Client: The target is a GAF domain-containing protein from Piscinibacter gummiphilus: MPTAQDLRSAVATGLTLAGQAPRVASTCAASSHGDVDDSLAAFNTFSTLLATEGIRAALYSVLRKSDYRFIGIFRFRNGKATSTVHVDRMDLNDLQAATVDEAATYCTLVRDGKAPFVTADATLDPRTALHEARDVVRAYAGIPIVARDGEFIGTLCHYDLEPRSPEQLDLSLLLRVATALGQSGQVPPYPGAGSCTG

The starting binder is a nanobody: EVQLVESGGGLVQAGGSLRLSCAASGRTYRIVYTGWFRQAPGKERTFVARISWSGGNTYYADSVKGRFTISRDNAKNTVYLQMNSLKPEDTAIYYCAAGPLFKEEKYFKYWGQGTQVTVSS

What is the site like?

Consultant: Numbering runs sequentially along each chain. The binder's CDR1 loop meets target Arg69, Met90 and Asp91, while CDR2 sits by a helix carrying target Asp135 and Val136. CDR3 covers a largely hydrophobic patch including target Phe74, Ala98, Val100 and Tyr159. All structures and binding changes here are predicted, not measured.

Client: Does binding rise with tryptophan in place of the binder's Phe102?

Consultant: Yes, predicted binding rises. Both rings rest against target Phe74, Gln96, Ala98 and Val100, and the larger one probably fills that space more fully. This mutant becomes the baseline, the design that subsequent mutations build on and are compared with.

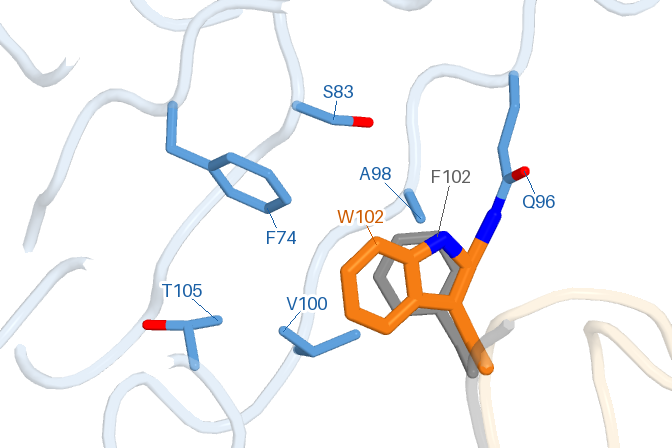
Tryptophan in place of Phe102 near target Phe74, Ala98 and Val100, with the old side chain gray, the new orange and target residues blue. The close-ups each come from a single predicted structure, whose polar contacts are dashed; only those that persist from model to model count as bonds in the text.

Client: Does glutamine in place of Tyr29 reduce the binder's hold?

Consultant: Yes, the predicted hold is greatly reduced. Tyrosine lies against target Met90, and its backbone hydrogen-bonds to target Arg69. The mutant has no reliable pose, perhaps because flexible, polar glutamine offers methionine no aromatic face.

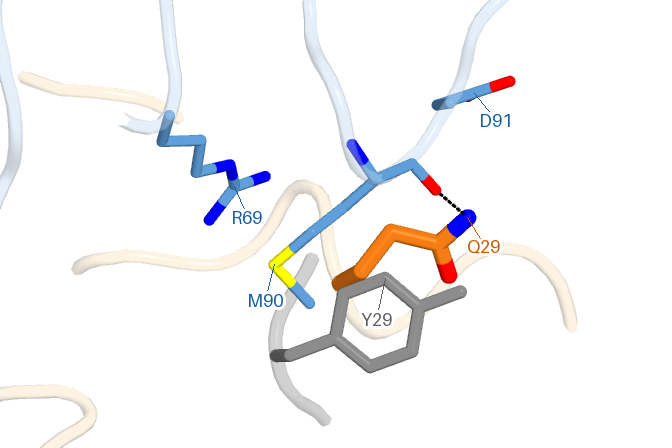
Glutamine in place of Tyr29, near target Arg69, Met90 and Asp91.

Client: Is binding better or worse with aspartate in place of Ser52 and isoleucine in place of both Gly56 and Leu101?

Consultant: Far worse, by prediction. Ser52 and the Gly56 backbone hydrogen-bond to target Asp135, and Leu101 touches target Tyr159. The mutant cannot be placed confidently. The two aspartates may repel, but no single mutation can be blamed.

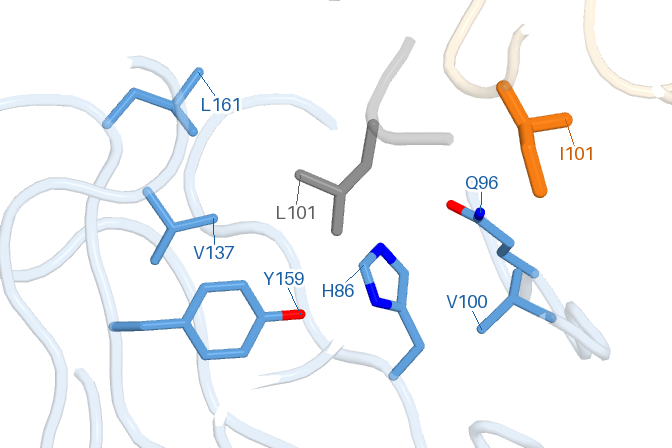
Isoleucine in place of Leu101, overlaid on the baseline pose near target Tyr159 and Leu161.

Client: Would proline in place of Ser52 compromise the hold?

Consultant: Yes, the hold is expected to weaken. Proline cannot keep serine's hydrogen bond to target Asp135 and only grazes that helix. The binder shifts, gaining some contacts, but its Ser54 loses hydrogen bonds to Asp135 and its Trp53 leaves target Leu161.

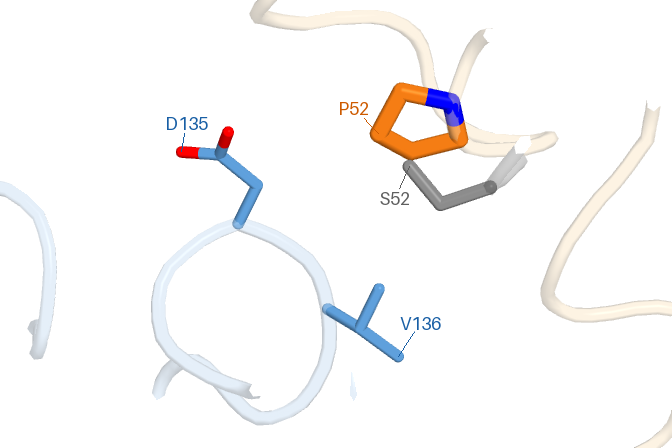
Proline in place of Ser52, near target Asp135 and Val136.

Client: Take alanine in place of Val32, proline in place of Ser52 and serine in place of Pro100. Upgrade or downgrade?

Consultant: A predicted upgrade, and the new baseline. Pro52 now nestles against target Asp135 and Val136, and binder Leu101 reaches target Phe70, although CDR2 gives up some hydrogen bonds and the Trp53 contact. Ala32 and Ser100 hardly meet the target. Since proline alone hurts, one or both may help the loops settle around it.

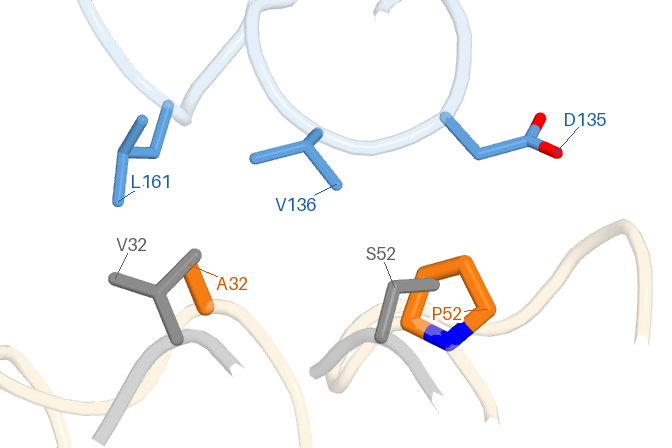
Proline in place of Ser52 and alanine in place of Val32, near target Asp135, Val136 and Leu161.

Client: Does binding rise with arginine in place of Leu101?

Consultant: No, predicted binding falls sharply. Leucine sits among target Phe70, Tyr159 and Leu161, whereas arginine yields no dependable pose. That hydrophobic pocket probably cannot accommodate a long, charged side chain.

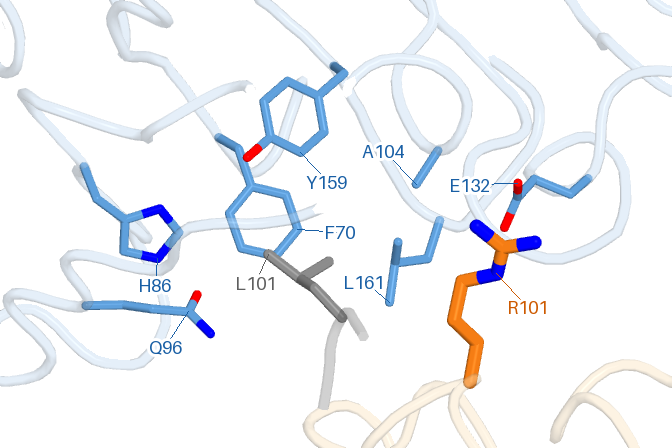
Arginine in place of Leu101, overlaid on the baseline pose near target Phe70, Tyr159 and Leu161.

Client: Does tyrosine in place of Asn57 loosen the hold?

Consultant: No, the modelled hold is essentially unaffected, so the baseline stays. Either residue hydrogen-bonds to target Asp135 through its backbone, which may be why the side chain matters little.

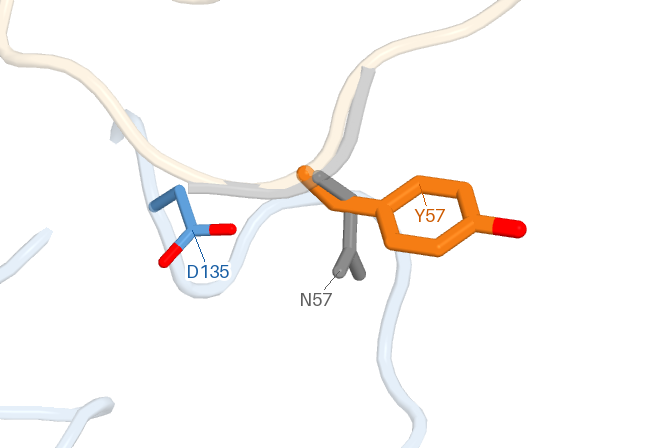
Tyrosine in place of Asn57, near target Asp135.

Client: Would the nanobody bind better or worse with serine in place of Tyr107?

Consultant: Much worse, the prediction says. Tyrosine covers target Ala98 and hydrogen-bonds to the backbone of target Thr99. Serine, apparently too short, keeps no lasting contact. The binder also shifts, losing its packing against target Val136.

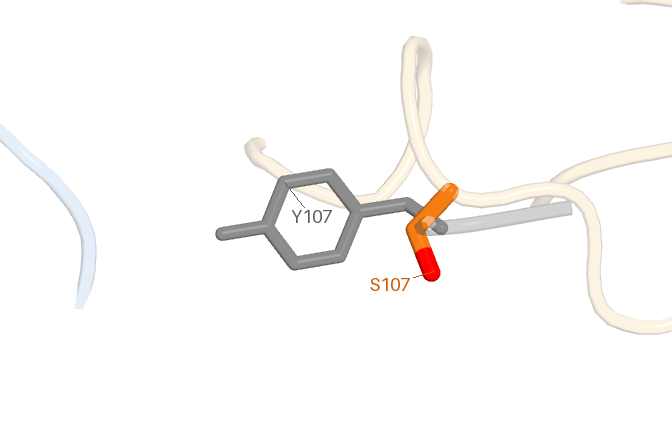
Serine in place of Tyr107, with the old binder overlaid on the new pose.

Client: Would tryptophan in place of Tyr29, alanine in place of Gly56 and serine in place of Asn57 compromise the hold?

Consultant: Unlikely; the predicted hold stays about the same, and the baseline stands. Trp29 retains contact with target Arg69 and Met90. Ala56 only brushes target Asp135, to which Ser57 hydrogen-bonds. Binder Pro52 loses its packing, so gains and losses could be cancelling.

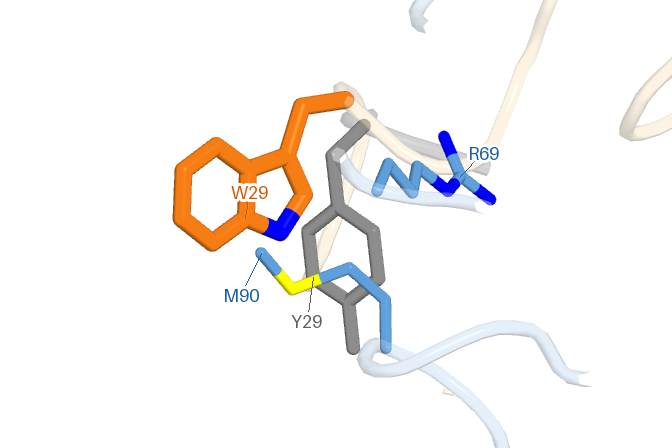
Tryptophan in place of Tyr29, near target Arg69 and Met90.

Client: Is tyrosine in place of Gly55 an upgrade or a downgrade?

Consultant: A large predicted downgrade. Both residues scarcely reach target Asp135, and binder Tyr29 loses a hydrogen bond to target Met90. The contacts explain little; possibly the turn needs glycine's backbone freedom.

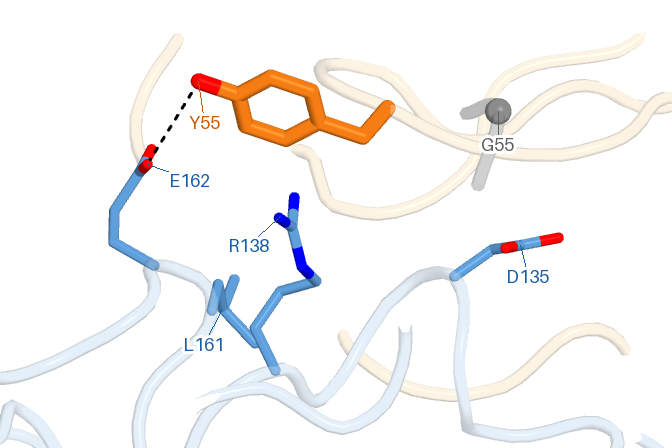
Tyrosine in place of Gly55, near target Asp135 and Arg138.

Client: Does binding rise with tyrosine in place of Ser54?

Consultant: No, computed binding drops steeply. Serine hydrogen-bonds to the backbone of target Asp135. Tyrosine instead bonds to target Arg69 and leans on target Leu161, and the binder moves. The ring may be too bulky for CDR2's original seat.

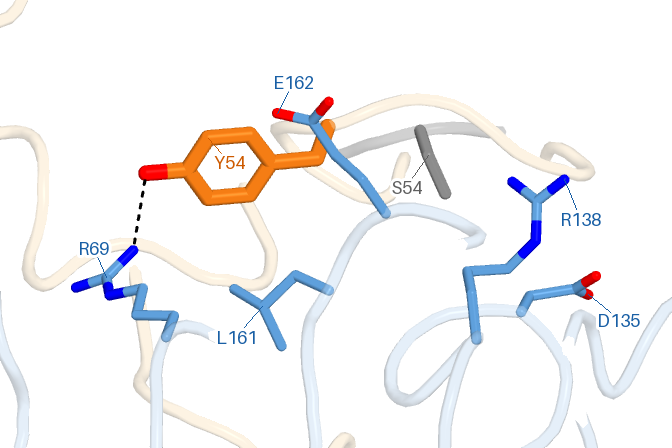
Tyrosine in place of Ser54, near target Arg69, Asp135 and Leu161.

Client: Does valine in place of Ile31 reduce the hold?

Consultant: No, the expected hold is much the same, and the baseline keeps isoleucine. Neither residue consistently touches the target. Binder Tyr29 again loses its hydrogen bond to target Met90, suggesting that bond is dispensable.

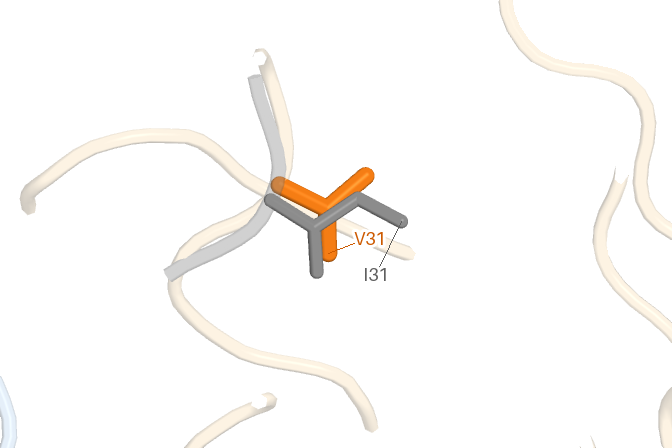
Valine in place of the binder's Ile31.

Client: Is binding better or worse with leucine in place of Arg30, valine in place of Ala32 and isoleucine in place of Pro52?

Consultant: Far worse, as modelled. In the baseline, Arg30 forms a salt bridge with target Asp91, Pro52 fits against the target helix and Ala32 lies nearby. The mutant has no trustworthy pose. Lost charge or added bulk could be responsible, but they cannot be separated.

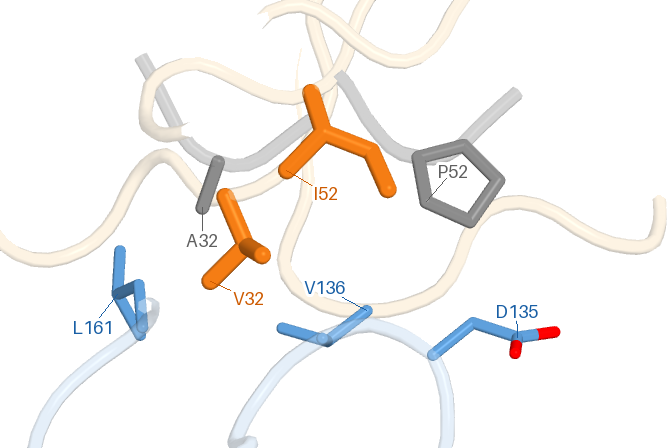
Valine in place of Ala32 and isoleucine in place of Pro52, near target Asp135, Val136 and Leu161.

Client: Would arginine in place of Gly56 compromise the hold?

Consultant: Unlikely; the hold is predicted to tighten, making this the baseline. Glycine only skims target Asp135, whereas arginine forms a salt bridge with it, apparently outweighing repulsion from target Arg134. CDR1 also rearranges: binder Arg30 leaves target Asp91, and its backbone bonds to target Arg69.

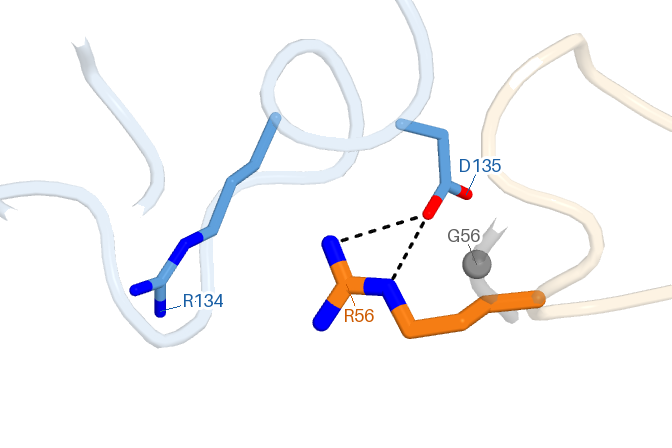
Arginine in place of Gly56, near target Arg134 and Asp135.

Client: Take phenylalanine in place of Ala32, tyrosine in place of Lys106 and asparagine in place of Lys109. Upgrade or downgrade?

Consultant: A severe predicted downgrade, with no convincing pose. In the baseline, Ala32 tucks against target Val136, Lys106 grazes target Gln96 and Lys109 pairs with target Asp91. Crowding by phenylalanine and loss of that salt bridge are both plausible causes.

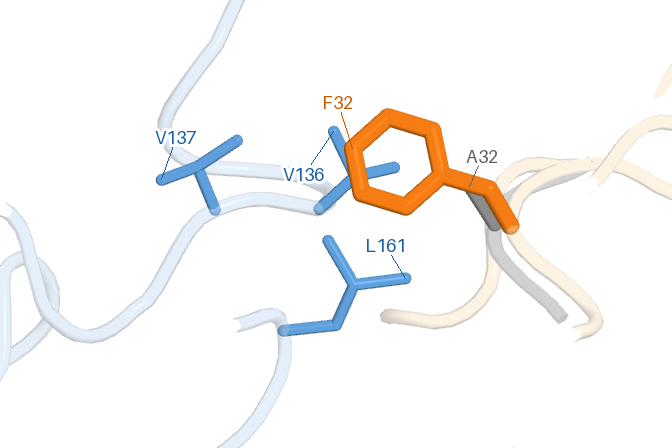
Phenylalanine in place of Ala32, overlaid on the baseline pose near target Val136 and Leu161.

Client: Does binding rise with phenylalanine in place of Tyr29?

Consultant: No, predicted binding stays roughly flat, and tyrosine remains. Both rings lie against target Arg69 and Met90, so the aromatic surface seems to matter more than the hydroxyl.

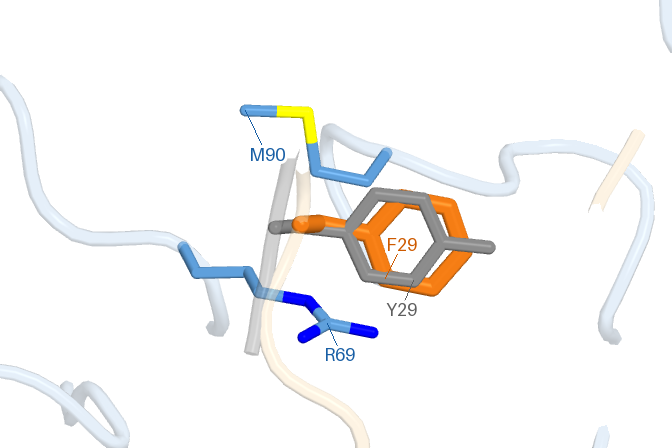
Phenylalanine in place of Tyr29, near target Arg69 and Met90.

Client: Does isoleucine in place of Tyr33 weaken the hold?

Consultant: Yes, the computed hold is far weaker. Both residues touch target Val136, while binder Tyr29 and Arg30 revert toward their earlier contacts. That does not explain so large a loss, though a branched side chain may fit less well than a flat ring.

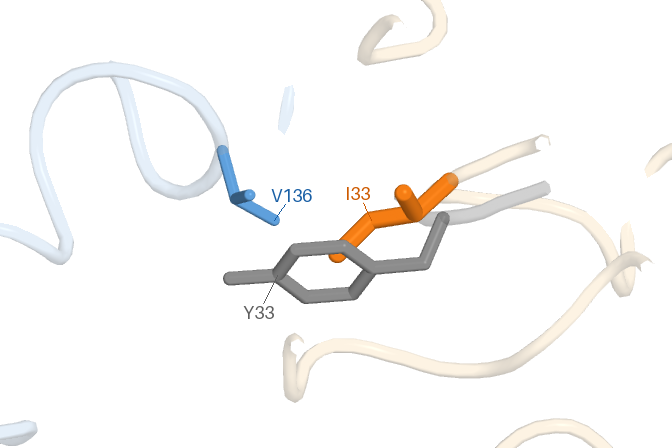
Isoleucine in place of Tyr33, near target Val136.

Client: Is binding better or worse with leucine in place of Ser100, tyrosine in place of Leu101 and valine in place of Glu104?

Consultant: Predicted binding is much worse, and the pose is uncertain. Baseline Ser100 and Glu104 make only marginal contact, while Leu101 fits against target Phe70 and Tyr159. Larger residues may overfill that pocket, but no mutation is isolated here.

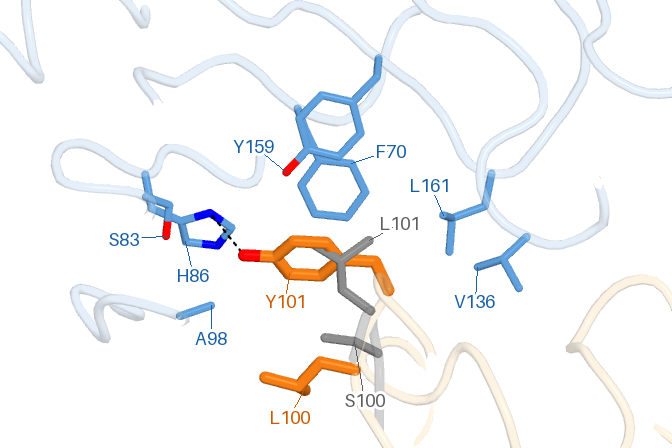
Tyrosine in place of Leu101 and leucine in place of Ser100, near target Phe70, Tyr159 and Leu161.

Client: Which design comes out best overall?

Consultant: The one carrying Ala32, Pro52, Arg56, Ser100 and Trp102. It is predicted to bind far better than the start, with a confidently modelled interface: EVQLVESGGGLVQAGGSLRLSCAASGRTYRIAYTGWFRQAPGKERTFVARIPWSGRNTYYADSVKGRFTISRDNAKNTVYLQMNSLKPEDTAIYYCAAGSLWKEEKYFKYWGQGTQVTVSS

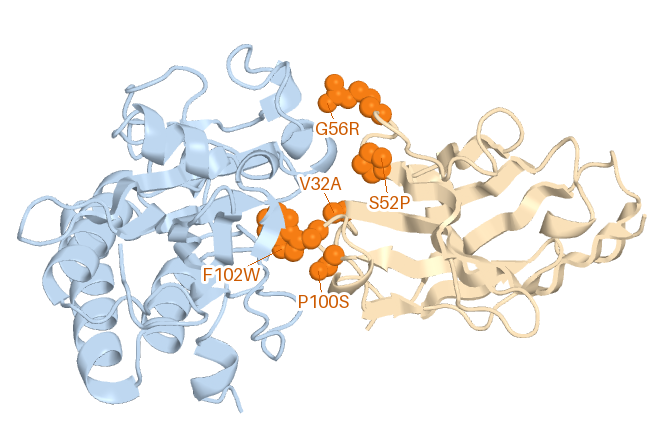
The final complex, with the target pale blue, the binder pale orange and side chains that differ from the start as orange spheres.

Client: What does this target want from a binder?

Consultant: In CDR3, the predictions favor Trp102 against target Phe74 and Val100, Leu101 against target Phe70 and Tyr159, and Tyr107 reaching target Ala98 and Thr99. Binder Lys103 and Lys109 add salt bridges to target Glu132 and Asp91, though neither is tested alone.

Around target Asp135, they favor a small hydrogen-bonding Ser54, a flexible Gly55 and a positive Arg56 on the binder. Its Pro52 is supported only alongside Ala32 and Ser100. In CDR1, they favor an aromatic ring at position 29 against target Met90, and Tyr33 against target Val136.

Binder positions 31 and 57 tolerate the replacements tried. The predictions argue against losing the rings at binder positions 29, 33 or 107, putting bulky rings at 54 or 55, or burying a charge at 101.